The target is a Tir chaperone protein (CesT) family protein from Pseudomonas.

Target sequence: MQSRLKQILQPVFQLMKIDASGLEESPDYVMTLEGGLKVELRESPPDFLTVSCLLPISAERFDDPQTLAILLQTNLLGLDHPPILTGAIVEQRKIMVWARQPFLMLDTHGMKRLFERYVEQAQKTAGWLARPQEPTSPSGPRAGAGFPRGAKRPSPRL

Starting minibinder sequence: GSVNLKYKDKREARRNQGYIERVADRLAEEYDDDDDEDVVVQVFYKRGGRVQINVYRVKKKDIKYKRVSIEPRDEDDDYFDYYR

Backbone model:
């Protein structure tokens, strides 16, 4: 089995200050980062790097159309290149963040930048999914503003 | 510092992840706190149930990740088998 994946990942190992000399060559690695994020780095299809992770999500959030709609918006045309995509695996009820690039396009700078962008995006998405769902917006103010306390109070800003 | 541990096979090493992490923590605790440097922990799961734990001091500005473990995926491990 002759995979170039370990070679392709050398810039990532350098970025992380990892001495990978003890690591066996493989077409597929799982990297666990602090906080428990598990990132698969895989050669699939041949000569392509695929980076992916599965993010936990509560059943309540997975069944919430607003949550899924927001995740879909991250896939719009304004993505930086190469794009980092978010999808839902319905049968497993999990969220996947993934990217794919041919090895040919991954020089040292490109590989480092892809990995940095990927981890940042995956961690932000995981953090967002772990937050409680904010209630949907209250009705706009009407005559009688000053509704009883205990009414919805939007707390997040952004 | 570096420590090498040996288990019967890769599966047993994974079952002992808690102990491996405790060894790494104890190695990291031998370093004094420092304003400019921090301790990095790396765990490599190798063939034959061998595990290498590396712990060393690095300047804080150079650290992206303080703790990383890396393993080749097992052929029988469908951990990421979400397309089958």
């Amino acid at each position: 089995m002759q995979s170039r994946l370990k070679q392709i990942l050398q810039p990532v190992f350098q970025l992380m200050k990892i001495d990978a000399s003890g690591l066996e060559e493989s077409p597929d690695y799982v990297m666990t980062l602090e906080g428990g994020l598990k990132v698969e780095l895989r050669e699939s299809p041949p000569d392509f790097l695929t980076v992916s992770c599965l993010l936990p999500i509560s059943a309540e959030r997975f069944d919430d159309p607003q949550t899924l709609a927001i995740l879909l918006q991250t896939n719009l045309l304004g993505l930086d290149h190469p794009p980092i995509l978010t999808g839902a695996i319905v049968e497993q009820r999990k969220i996947m963040v993934w990217a794919r690039q041919p090895f040919l396009m991954l020089d040292t700078h490109g590989m480092k930048r892809l990995f940095e962008r990927y981890v940042e995006q995956a961690q932000k998405t995981a953090g967002w999914l772990a937050r409680p769902q904010e209630p949907t917006s209250p009705s706009g103010p009407r005559a009688g503003a000053g509704f009883p306390r205990g009414a919805k109070r939007p707390s997040p800003r952004l | 510092g570096s420590v090498n541990l040996k288990y019967k096979d890769k599966r047993e090493a994974r079952r002992n992840q808690g102990y491996i992490e405790r060894v790494a923590d104890r190695l990291a605790e031998e370093y004094d706190d420092d304003d400019d440097e921090d301790v990095v922990v790396q765990v490599f799961y190798k063939r034959g149930g061998r595990v290498q734990i590396n712990v060393y001091r690095v300047k804080k500005k150079d650290i992206k990740y303080k703790r990383v473990s890396i393993e080749p995926r097992d052929e029988d491990d469908d951990y990421f088998d979400y397309y089958r």

All structures and binding outcomes described here are computational predictions, and none has been measured.

## Candidate 1: Y65P

The substitution Y65P is predicted to weaken binding greatly. In the starting binder, Tyr65 reaches from a loop to a hydrophobic patch formed by the target's Met16, Leu33, Phe115 and Val119. With proline there, the binder cannot be placed reliably on the target. Proline removes the aromatic ring and restricts the backbone, and either effect could matter. The starting design remains the template, meaning the best design so far, on which the next candidate is built.

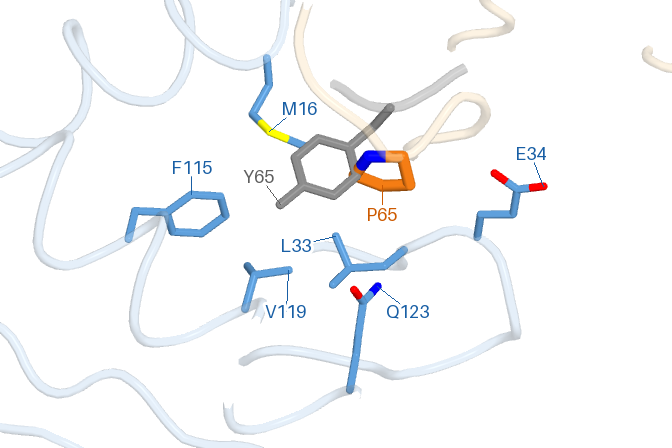
Y65P near target Met16, Leu33, Phe115 and Val119, with the old side chain in gray, the new one in orange and target residues in blue. Here and below, any dashes link polar atoms that lie close in one sampled model; some don't hold up in repeat predictions, and the text doesn't count them.

## Candidate 2: R47K and S69V

With R47K and S69V together, predicted affinity is higher. The binder's Arg47, on strand 2, forms a salt bridge with target Glu24, whereas lysine only rests against it. Binder position 69, on strand 4, keeps its backbone hydrogen bond to target Thr32. Elsewhere, binder Gln42 gains a hydrogen bond to the backbone of target Met16, while packing against target Ile18 and Leu54 is reduced. Valine favors strand conformations and may steady the pairing, but neither substitution is tested alone. Both enter the template.

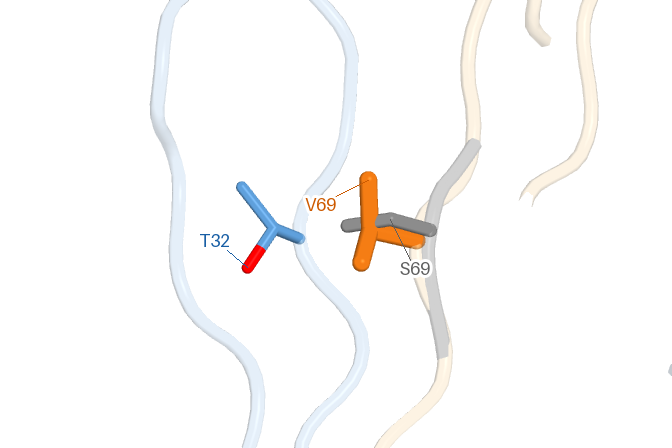
S69V beside target Thr32.

## Candidate 3: V68I

V68I is predicted to destabilize the complex severely. The template's Val68, on strand 4, sits against target Met16, Met31 and Leu33, and the isoleucine variant yields no dependable binding arrangement. Both side chains are hydrophobic and beta-branched, which suggests that the site has little room for an added carbon. Val68 stays.

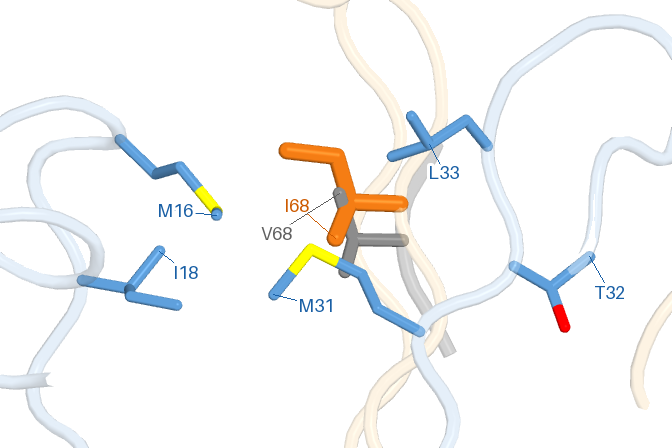
V68I among target Met16, Ile18, Met31 and Leu33.

## Candidate 4: R73E

R73E leaves predicted affinity about the same. The binder's Arg73, in the loop after strand 4, forms a salt bridge with target Glu40. Glutamate gives up that bridge, but it still hydrogen-bonds to target Asp28 through its backbone and lies against Asp28 and Val30. These contacts do not require a positive charge, which may be why the reversal is tolerated here. The template keeps arginine.

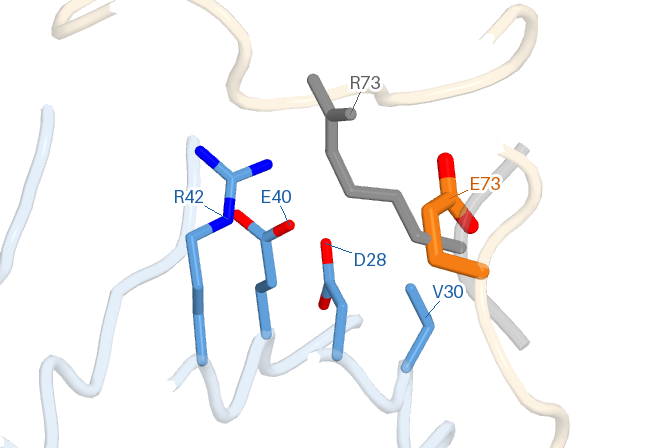
R73E with target Asp28, Val30, Glu40 and Arg42.

## Candidate 5: V58I

V58I is computed to be roughly neutral. The binder's Val58, on strand 3, has no consistent contact with the target, while the longer isoleucine reaches target Lys17. Touching a flexible lysine probably buries little hydrophobic surface, so the added contact need not bring a benefit. The substitution is not retained.

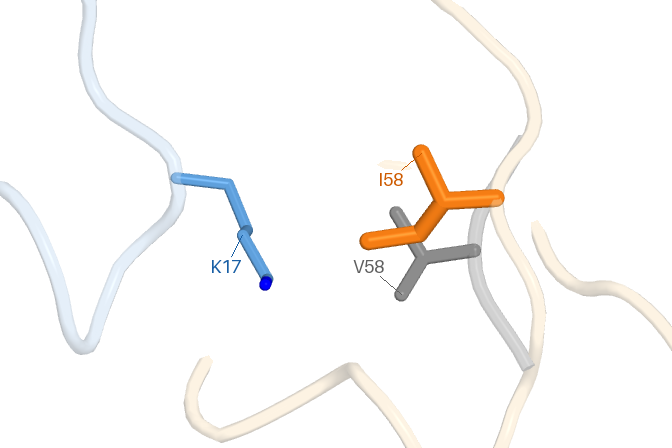
V58I next to target Lys17.

## Candidate 6: K64Y and Y65W

The candidate carrying K64Y and Y65W is expected to be a much weaker binder. In the template, Lys64 touches target Leu15 and forms a salt bridge with target Glu116, while its neighbor Tyr65 covers the hydrophobic patch. The new complex is too uncertain for its contacts to be read. Tyrosine lacks the charge for the bridge and tryptophan may be too bulky for the patch, but these effects cannot be separated. The template is unchanged.

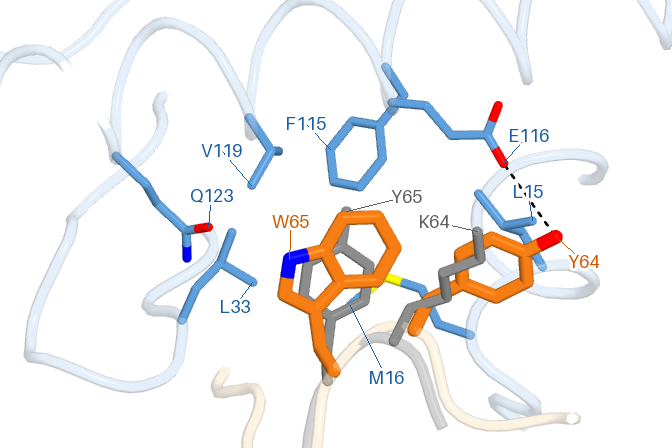
K64Y and Y65W near target Leu15, Met16, Leu33, Phe115, Glu116 and Val119.

## Candidate 7: P72A and Y79L

Together, P72A and Y79L are predicted to strengthen binding. At the end of binder strand 4, Pro72 contacts target Glu24, and alanine contacts both Glu24 and Tyr29. The binder's loop residue Tyr79 lies against target Leu54, whereas leucine finds no lasting partner.

Other contacts shift too. Binder Lys66 gains a backbone hydrogen bond to target Glu34 and binder Val68 regains target Ile18, while the binder's Gln42, Lys46 and Arg67 lose contacts. Removing proline may let the strand settle better, although Y79L could also contribute. Both substitutions are carried forward.

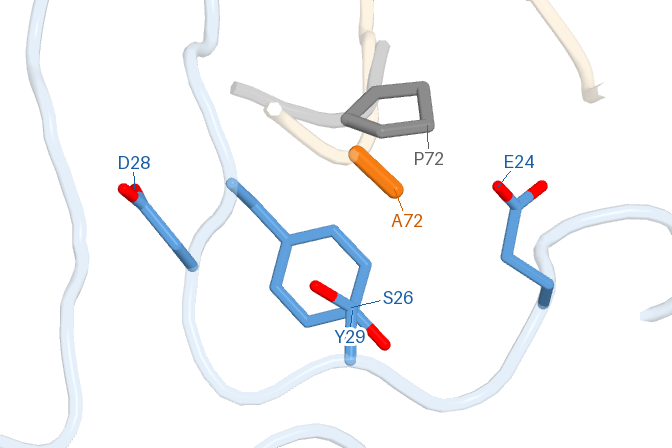
P72A with target Glu24, Ser26, Asp28 and Tyr29.

## Candidate 8: R73E and E75V

Combining R73E with E75V is computed to be unfavorable. Binder position 73 again loses its salt bridge to target Glu40 while keeping its contacts with Asp28 and Val30. The binder's Glu75 has no regular partner on the target, and valine only grazes target Asp28 and Arg42. Since R73E alone is neutral on an earlier template, the cost may come from an exposed hydrophobic valine or from the combination. Neither substitution is kept.

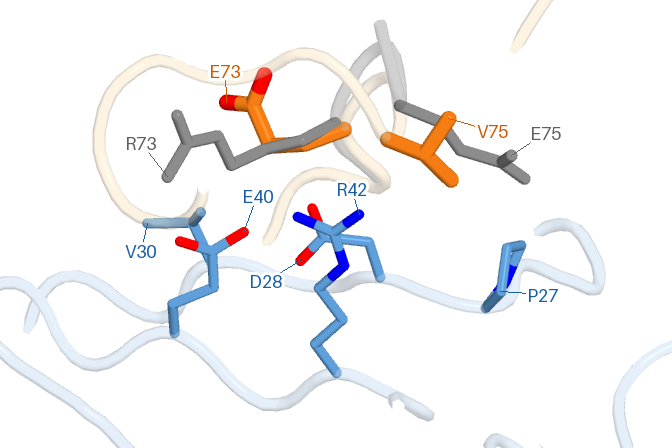
R73E and E75V near target Asp28, Val30, Glu40 and Arg42.

## Candidate 9: E75N

Predicted affinity hardly moves with E75N. Neither glutamate nor asparagine at this binder loop position makes sustained contact with the target, consistent with a solvent-facing site that accepts either polar side chain. Glu75 remains in the template.

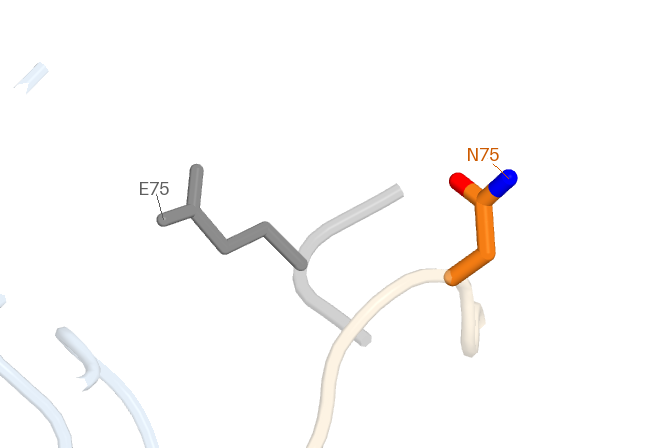
E75N, with the old binder laid onto the new pose and no target residue close enough to be drawn.

## Candidate 10: Y65V and E71D

Y65V with E71D is predicted to weaken binding. Where the binder's Tyr65 spans target Met16, Leu33, Phe115 and Val119, valine reaches only Met16. On binder strand 4, Asp71 preserves the backbone pairing that Glu71 makes with target Val30. Poorer coverage of the hydrophobic patch is a plausible cause, though aspartate's low strand propensity may also count. The template stays as it is.

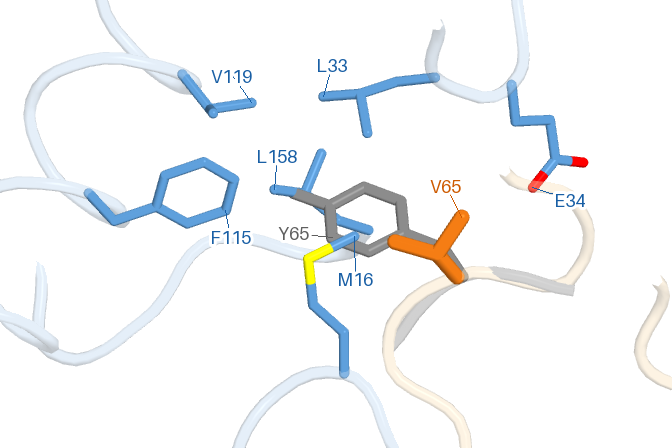
Y65V with target Met16, Leu33, Phe115 and Val119.

## Candidate 11: Y56R and L79M

With Y56R and L79M, the candidate is expected to bind about as well as the template. The binder's Tyr56, on strand 3, hydrogen-bonds to the backbone of target Lys17. Arginine keeps that bond and also leans on Lys17, suggesting that another long hydrogen-bond donor can serve here. At binder position 79, neither leucine nor methionine engages the target consistently. Neither substitution is adopted.

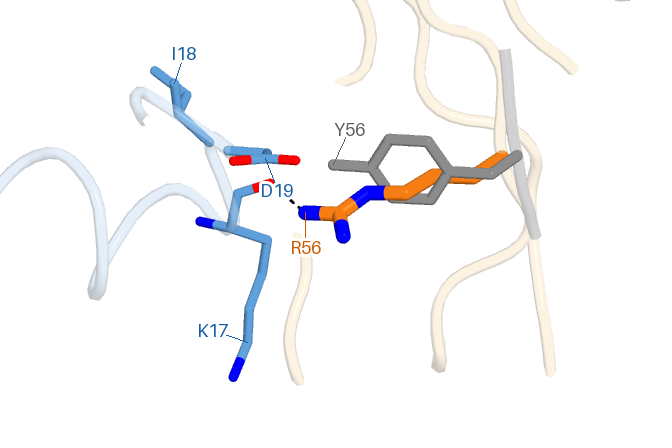
Y56R beside target Lys17, Ile18 and Asp19.

## Candidate 12: K47R and Y82M

The pair K47R and Y82M is predicted to stabilize the complex. The template's Lys47 only brushes target Glu24, while the restored arginine lies against it and hydrogen-bonds to it through the binder backbone. In the binder's terminal loop, Tyr82 contacts target Leu54 and Met96, whereas methionine just reaches target Ile89. Binder Phe44 also gains contact with target Leu23, and binder Val68 loses Ile18.

A closer fit around target Glu24 may explain the gain. However, the opposite exchange at position 47 is part of a favorable pair in candidate 2, so arginine cannot simply take the credit. Both substitutions join the template.

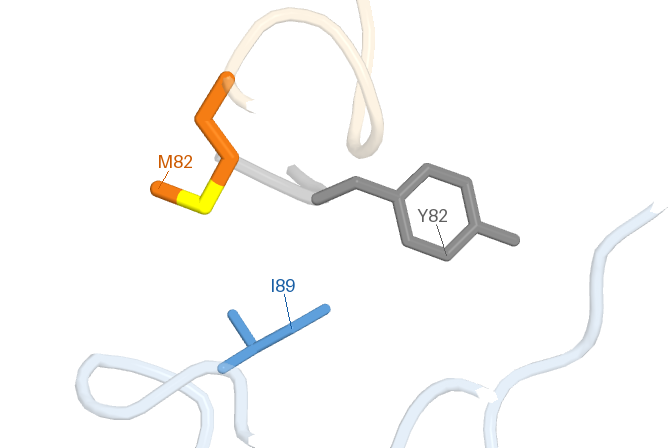
Y82M near target Ile89, with the old binder laid onto the new pose.

## Candidate 13: A72S

A72S raises predicted affinity. The binder's Ser72 touches target Glu24 and Tyr29 just as alanine does, so its own contacts do not explain the result. Elsewhere, binder Lys46 gains contact with target Glu24, binder Arg50 forms a salt bridge with that same glutamate, and binder Arg47 hydrogen-bonds to the backbone of target Glu25. In exchange, the binder's Arg67 loses its backbone bond to target Glu34, and its Tyr83 leaves target Met96. A small polar side chain may help the acidic target loop settle against the binder's basic residues. Ser72 becomes part of the template.

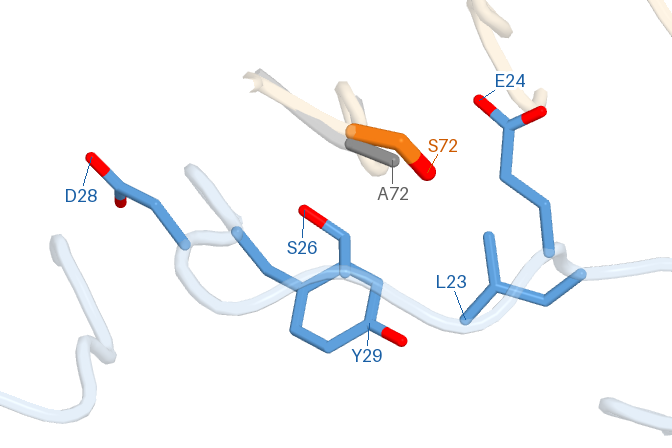
A72S among target Leu23, Glu24, Ser26, Asp28 and Tyr29.

## Candidate 14: D62N and Y65F

Predicted affinity is far lower with D62N and Y65F. The binder's loop residue Asp62 rests against target Lys17, which asparagine scarcely reaches. Binder Phe65 keeps the tyrosine's contacts with target Met16 and Leu33 but trades Glu34 for Val119. The newly gained contacts with target Glu24 and Glu25 also disappear. Losing a negative charge beside a lysine, losing the tyrosine hydroxyl, or both may shift how the binder sits. The template retains Asp62 and Tyr65.

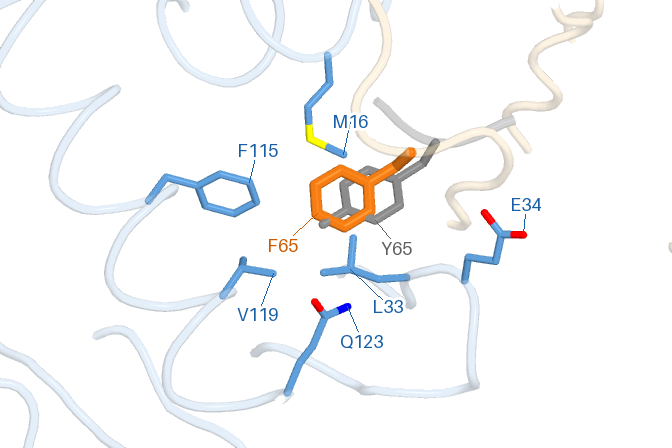
Y65F with target Met16, Leu33, Glu34 and Val119.

## Candidate 15: Y7F and L79Y

Y7F and L79Y are computed to make little difference to binding. Binder position 7 lies in a loop and has no persistent target contact with either ring. The binder's Leu79 skims target Glu40 and Arg42, while the restored tyrosine returns to target Leu54 with no evident net benefit. The template is kept.

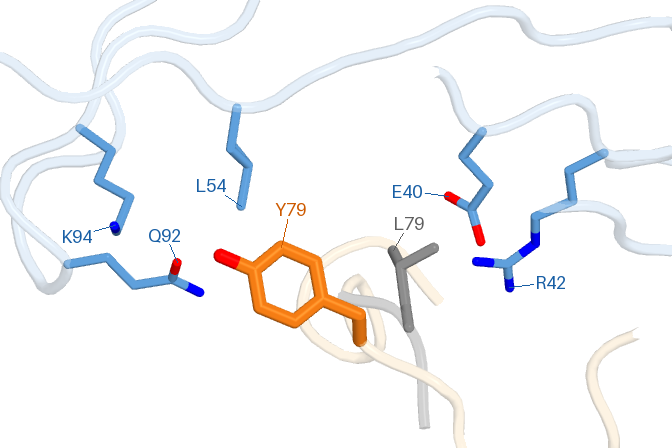
L79Y near target Glu40, Arg42 and Leu54.

## The resulting design

The best design overall is candidate 13, which is expected to be a much stronger binder than the starting design. Its net substitutions are S69V, P72S, Y79L and Y82M, and its interface is predicted with confidence.

Final sequence: GSVNLKYKDKREARRNQGYIERVADRLAEEYDDDDDEDVVVQVFYKRGGRVQINVYRVKKKDIKYKRVVIESRDEDDDLFDMYR

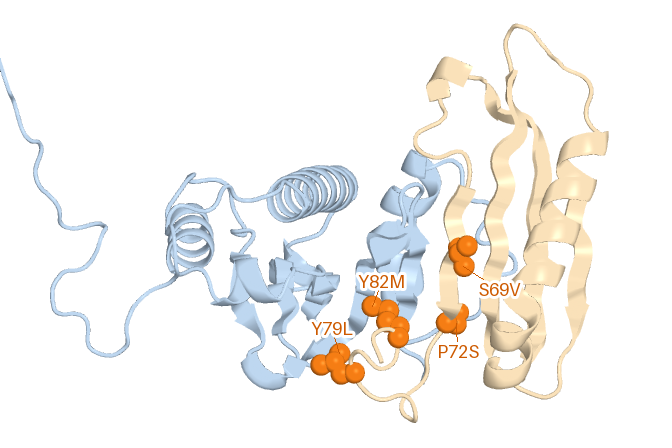
The whole final complex, with the target in pale blue, the binder in pale orange and side chains that differ from the start as orange spheres.

## What this target wants from a binder

The predictions favor a binder strand that pairs with the target's backbone, with binder Val69, Glu71 and the adjoining Arg73 bonding to target Thr32, Val30 and Asp28, respectively. Alongside, the binder's hydrophobic Phe44, Val68 and Ile70 cover target Met16, Ile18, Leu23, Tyr29 and Met31. Valine is strongly preferred to isoleucine at binder position 68, and serine is preferred to alanine at 72.

In the loop before that strand, the predictions favor keeping the binder's Tyr65 against target Met16 and Leu33, its acidic Asp62 by target Lys17, and its basic Lys64 by target Glu116. Every candidate replacing Tyr65 has lower predicted affinity, although only proline is tested alone. The favored design also places basic side chains at binder positions 46, 47 and 50 around target Glu24, and hydrogen-bond donors at 42 and 56 facing the backbone of target Lys17 and Asp19.

Binder positions 7, 56, 58 and 79 appear tolerant of the alternatives tried, and 75 accepts another polar residue. The predictions argue against adding bulk at 68, disturbing the loop from 62 to 65 even with conservative-looking substitutions, and combining a charge reversal at 73 with valine at 75.